Client: My target is a Streptomyces gamma-glutamylcyclotransferase AIG2-like domain-containing protein: MIAPDPPPAAHLPFFVYGTLRPGEPNHGLFLRGRTAREEPGRLPDAVLYDGPGYPYAVEAPGGQVRGELVGALPEAYEDLLADLDRLEEYAPGDPRNLYERVVRDVVRADGSAVRAWVYLAAPRVADRLRASGTPLDGGDWLARR

The starting antibody Fv is: VH: QVQLQESGPGLVKPSETLSLTCTVSGFDWNFYDIHWVRQAPGKGLEWLGVINPSGTPYYNTPFTSRLTISVDTSKNQFSLKLSSVTAADTAVYYCARGGHHYVDHWGQGTLVTVSS VL: EIVLTQSPDFQSVTPKEKVTITCRASQSLILNLHWYQQKPDQSPKLLIKHVEDLASGIPSRFSGSGSGTDFTLTINSLEAEDAATYYCQQKEYNYVTFGQGTKLEIK

Backbone model:
Amino acid sequence: MIAPDPPPAAHLPFFVYGTLRPGEPNHGLFLRGRTAREEPGRLPDAVLYDGPGYPYAVEAPGGQVRGELVGALPEAYEDLLADLDRLEEYAPGDPRNLYERVVRDVVRADGSAVRAWVYLAAPRVADRLRASGTPLDGGDWLARR
Amino acid sequence: QVQLQESGPGLVKPSETLSLTCTVSGFDWNFYDIHWVRQAPGKGLEWLGVINPSGTPYYNTPFTSRLTISVDTSKNQFSLKLSSVTAADTAVYYCARGGHHYVDHWGQGTLVTVSS
Amino acid sequence: EIVLTQSPDFQSVTPKEKVTITCRASQSLILNLHWYQQKPDQSPKLLIKHVEDLASGIPSRFSGSGSGTDFTLTINSLEAEDAATYYCQQKEYNYVTFGQGTKLEIK
């Protein structure tokens, strides 16, 4: 039996699909001055729900969620990670989380994949959304307007 | 320690402008919006509007023509102005801190009476 | 716009009773339904967040439940200090609504 690999040593980009996207309220508040690059990305096998007022990405085979990959400046990475966890009210192992911070493959515009931090709907939220929510067409928070 | 404190005149004449200030401390502005909520005597809570840290306000529909909410970040102060007041605007006015999902901390409230 | 309708408007209650308050939303909600307690001459205080999660320092006799359009606040074994007005609240985007309130008084 092979032991599990250790957590990634390198800083990961963040896949943002909601209020942190360019032009949304939290982009300027949390990301300005802290990022080296931002580029389009797609999260496969997920669909997007309105909460309402803030989106939830829920795993769903064949779905797709649109967003941006955001690479933090190296000196800002740890503070940005902590601030995003606080913004999403995420704490490791907390059964009251609305989101779980996970690593997923995100597809770039050129079709290549990159591992990124993603805040997915926590299981209890996902269960409620699947039971009674309506997915946003096209998986694009910005298109909802 | 999170603190919100409302201040302003307790008496305003009809047709004039009600003007209130909320002074805040003890939290990181980037994580929170400031809401204004009022409560007429013996009545329920009525949401007036909100302003986010960037200074963008959003108003409850009945108040869009009379209400201005603003922020002065250099003074940690938020302002509410409600024009053309009538006796129906007599209420306790609260400012409150709101996170991403819910309002979690309220000021003490200040009573404003609209009377001749 | 989402309207929240509470029931009952008023209830006279006896200590140690189980008390149930309902909040009905005009549209389906997911977890964006919260409860506040307001004691006489005090500011409101967050009681329950996200339908069922007790806010910090809230006694376990309080609980919340519900889904879709129907939500419930329950007080198991009411205490005298629970005499207050209770409000449900939702947030849709940047816009907030409160229910009209439910006032509990001790007999």

What is the site like?

Consultant: Numbering runs sequentially along each chain, without an antibody scheme. The heavy chain meets target F30, D83, R86 and L87, the light chain faces target R96, R124 and R128, and both reach the target loop spanning D50 to Y54. All structures and outcomes here are computed predictions, unconfirmed by experiment.

Client: What does heavy N30W + light N32L do in the first step?

Consultant: Heavy N30 grazes target L29 and F30, and light N32 rests against target P52. The pair ranks lower than the parent sequence, meaning the best design so far, and is dropped. The tryptophan finds no stable partner and the leucine only skims the surface. Hydrogen bonds from heavy H101 to target Y54 and light Y93 to target D50 disappear, which may contribute.

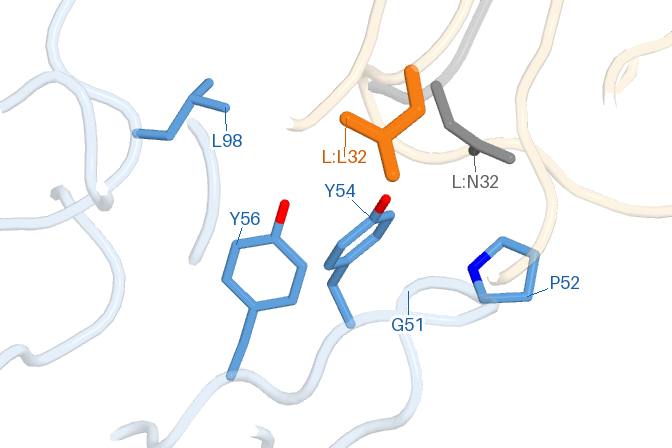
Light N32L near target P52, Y54 and Y56, with the old side chain gray, the new one orange and target residues blue. The close-ups each come from a single predicted structure, whose polar contacts are dashed; the description keeps to bonds found in a majority of the models.

Client: And light D53G?

Consultant: This CDR-L2 aspartate lies against target R96 and forms a salt bridge with R124. Computed binding goes down sharply. The variant cannot be placed reliably, so its contacts are unknown, but removing a negative charge beside these arginines is a plausible cause.

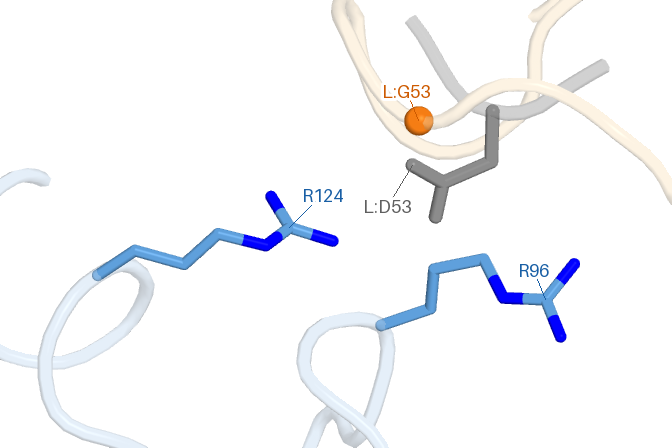
Light D53G with target R96 and R124.

Client: What about its neighbor, light L54G?

Consultant: Light L54 only brushes target R96. The mutation is predicted to be harmless, but is not kept. Glycine makes no lasting contact, and heavy H100 loses its packing against target Y54. The leucine apparently contributes little.

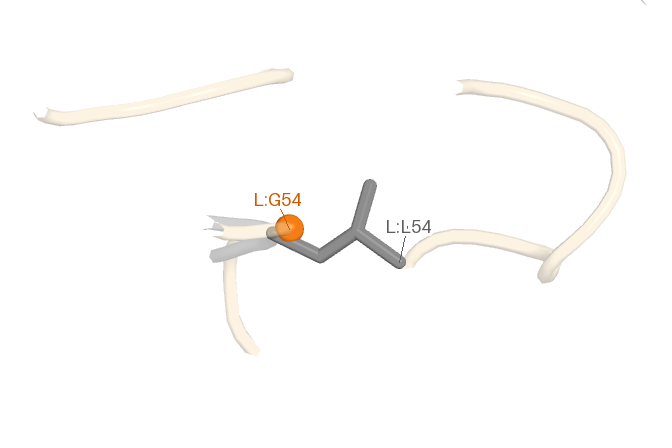
Light L54G, with no target residue near enough to draw.

Client: How does heavy N30K + light H50V fare?

Consultant: Heavy N30 has only its faint contact with target L29 and F30, while light H50 leans on target L98. The modelled interface improves, and this becomes the parent sequence. The lysine packs against target F30 and forms a salt bridge with D83, despite the positive R34 nearby. The valine still meets target L98. The new bridge is a likely reason, though neither mutation is tested alone.

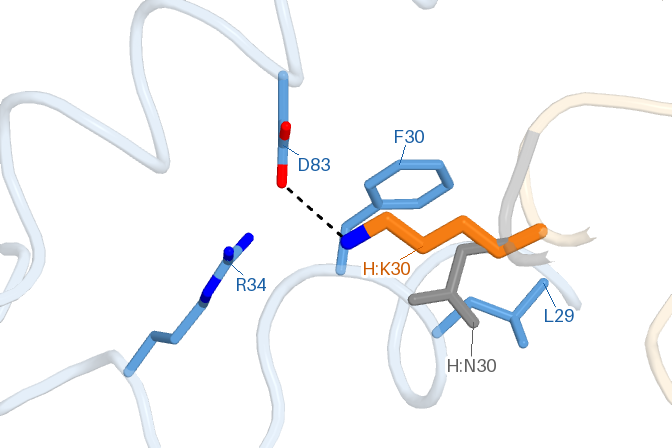
Heavy N30K among target L29, F30, R34 and D83.

Client: What happens with light S56E?

Consultant: The serine is just within reach of target R96. The variant scores level with the parent sequence, which stays. Glutamate does form a salt bridge with that arginine, but at the rim of an interface, competition from water may cancel the benefit.

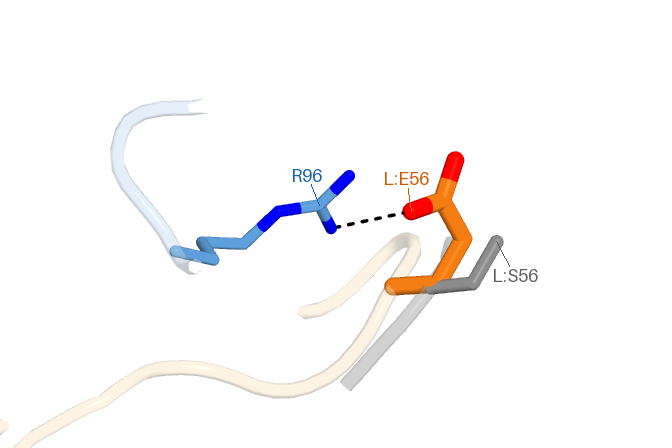
Light S56E beside target R96.

Client: And light D53R + light K91F?

Consultant: Light D53 pairs with target R124, and light K91 grazes target P52 and Y54. This step scores below the parent sequence. The arginine hydrogen-bonds to the target backbone at P95 and N97, while the phenylalanine hardly reaches P52. Trading a salt bridge for a positive charge among arginines is probably costly, although the other mutation may share the blame.

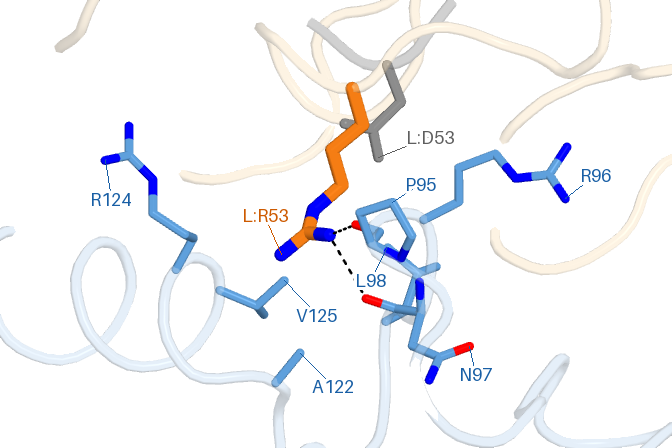
Light D53R with target P95, R96, N97 and R124.

Client: What does heavy F31Y do?

Consultant: This CDR-H1 ring nestles among target F30, D83, R86 and L87. The mutation is predicted to be harmful. Tyrosine gains a hydrogen bond to target D83 but loses contact with L87, suggesting that nonpolar packing here is worth more than an added polar bond.

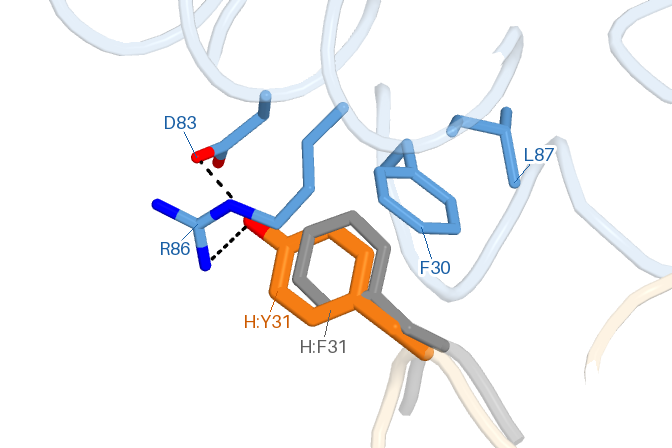
Heavy F31Y among target F30, D83, R86 and L87.

Client: How about heavy F31L + light Y93F?

Consultant: Heavy F31 occupies that same patch, while light Y93 hydrogen-bonds to target D50 and lies against P52 and G53. The modelled interface deteriorates badly. Leucine no longer reaches target D83, and phenylalanine, lacking the hydroxyl, retains only target G53. Hydrogen bonds gained elsewhere evidently do not compensate. Either mutation, or both, could be responsible.

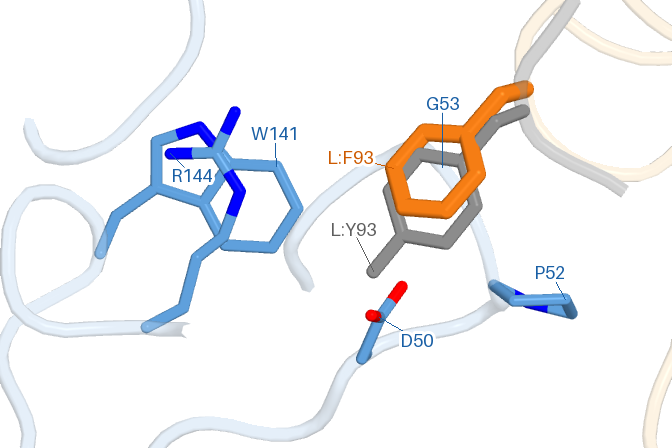
Light Y93F near target D50, P52 and G53.

Client: And heavy K30Y + light D53Y?

Consultant: Both old residues form salt bridges, heavy K30 with target D83 and light D53 with target R124. Computed binding goes down, so the parent sequence from step four stands. Heavy Y30 merely brushes target F30, while light Y53 lies along target R96 and R124. Aromatic contact seems a poor substitute for the lost charge pairing.

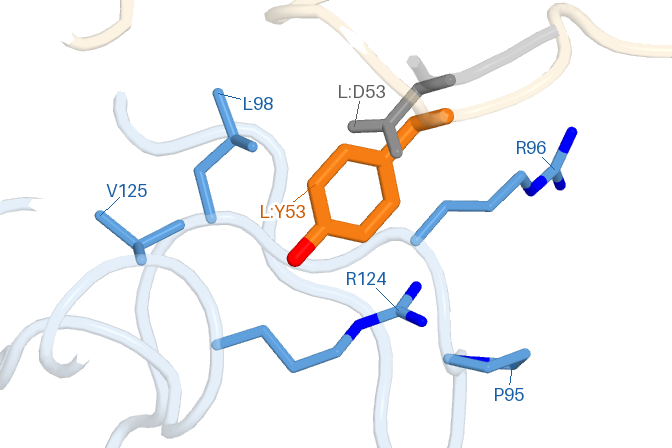
Light D53Y with target R96 and R124.

Client: What comes of heavy H101T + light V50H?

Consultant: Heavy H101, in CDR-H3, sits against target Y54 and L98, and light V50 also touches that leucine. The pair ranks higher and is carried forward. Threonine packs against target P52, and the restored histidine keeps target L98. Heavy H100 now reaches target E89, and light D53 regains target R96. A smaller residue may let CDR-H3 settle differently, but the mutations cannot be credited separately.

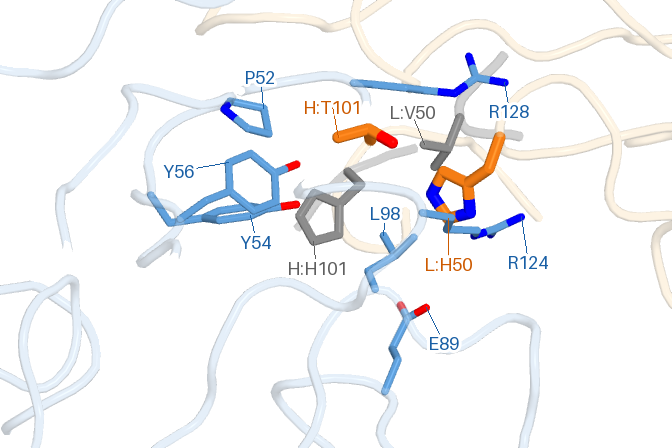
Heavy H101T + light V50H with target P52, Y54, E89 and L98.

Client: What about heavy F31E + light N32I?

Consultant: Heavy F31 still contacts target F30, D83, R86 and L87, and light N32 skims target P52 and Y56. The variant scores far below the parent sequence. Glutamate pairs with target R86 but sits near the negative D83, and both the ring's packing and heavy K30's salt bridge vanish. Isoleucine meets target Y54. Putting a charge in a partly nonpolar patch is a likely problem, though not isolated here.

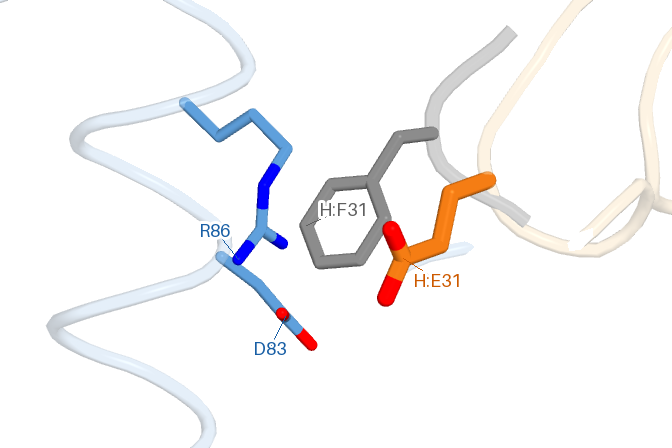
Heavy F31E near target D83 and R86, with the old binder laid onto the new pose.

Client: And light I30W + light V51Y?

Consultant: Light I30 packs against target R128 and L129, with its backbone hydrogen-bonded to that arginine, which light V51 grazes. Together the mutations are predicted to be very harmful. Tryptophan keeps the backbone bond and touches target L129, S132 and G133, while tyrosine packs against and hydrogen-bonds to target R128. Heavy T101 loses target P52. Added bulk may disturb the fit, but the contacts do not explain so large a drop.

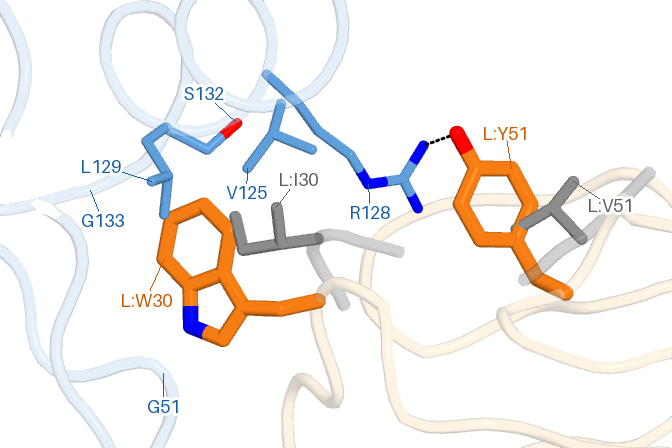
Light I30W + light V51Y with target R128, L129, S132 and G133.

Client: How does light I30D + light N32Y compare?

Consultant: Light I30 again starts against target R128 and L129, with light N32 loosely touching target P52 and Y56. This ranks far lower and is also discarded. Aspartate barely engages the target, while tyrosine rests on target Y54 and hydrogen-bonds to Y56. Heavy H100 loses its bond to the backbone of target L87, and heavy T101 leaves target P52. Lost nonpolar packing and a disturbed CDR-H3 could both matter.

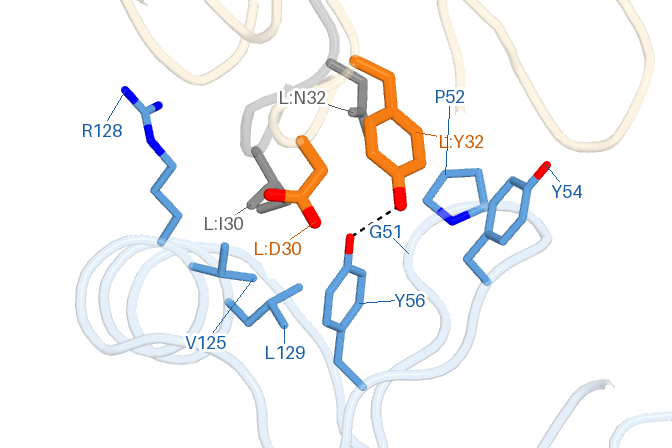
Light I30D + light N32Y with target Y54, Y56, R128 and L129.

Client: And heavy H100K?

Consultant: The histidine contacts target Y54 and E89 and hydrogen-bonds to the backbone of L87. Computed binding goes up, and the mutation is kept. Lysine preserves those interactions, adds packing and a salt bridge with target E88, and bonds through its own backbone to target E89. A long, positive side chain appears to suit this acidic stretch.

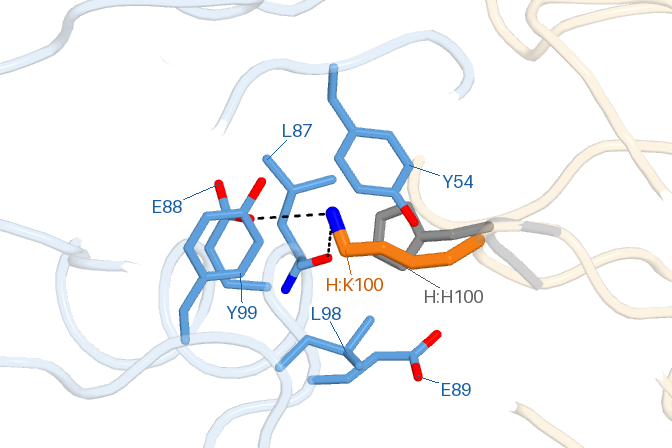
Heavy H100K with target Y54, L87, E88 and E89.

Client: Which design is best overall?

Consultant: That one, which ranks far above the start and has a confidently predicted interface. It carries heavy N30K + H100K + H101T, with light position 50 back to histidine: VH: QVQLQESGPGLVKPSETLSLTCTVSGFDWKFYDIHWVRQAPGKGLEWLGVINPSGTPYYNTPFTSRLTISVDTSKNQFSLKLSSVTAADTAVYYCARGGKTYVDHWGQGTLVTVSS VL: EIVLTQSPDFQSVTPKEKVTITCRASQSLILNLHWYQQKPDQSPKLLIKHVEDLASGIPSRFSGSGSGTDFTLTINSLEAEDAATYYCQQKEYNYVTFGQGTKLEIK

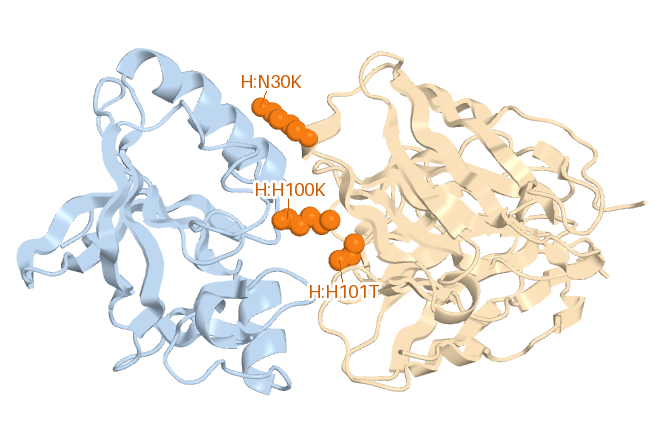
The whole final complex, with the target pale blue, the binder pale orange and side chains that differ from the start as orange spheres.

Client: So what does this target want from a binder?

Consultant: The predictions favor matching charges around snug nonpolar packing. Single mutations give the clearest support to phenylalanine at heavy 31 against target F30 and L87, lysine at heavy 100 beside target E88, and aspartate at light 53 facing target R124.

Paired mutations suggest, less firmly, lysine at heavy 30 for target D83, a small threonine at heavy 101, isoleucine at light 30 against target L129, and tyrosine at light 93 to hydrogen-bond with target D50. Every replacement of light N32 ranks lower, though always alongside another mutation. Light 54 and 56 tolerate the changes tried, and the preference at light 50 is unresolved.

The predictions argue against removing the negative charge at light 53, making heavy 31 polar, or placing large aromatics at light 30 and 51 together. An extra hydrogen bond or salt bridge is no guarantee of better modelled binding, especially when it costs existing packing.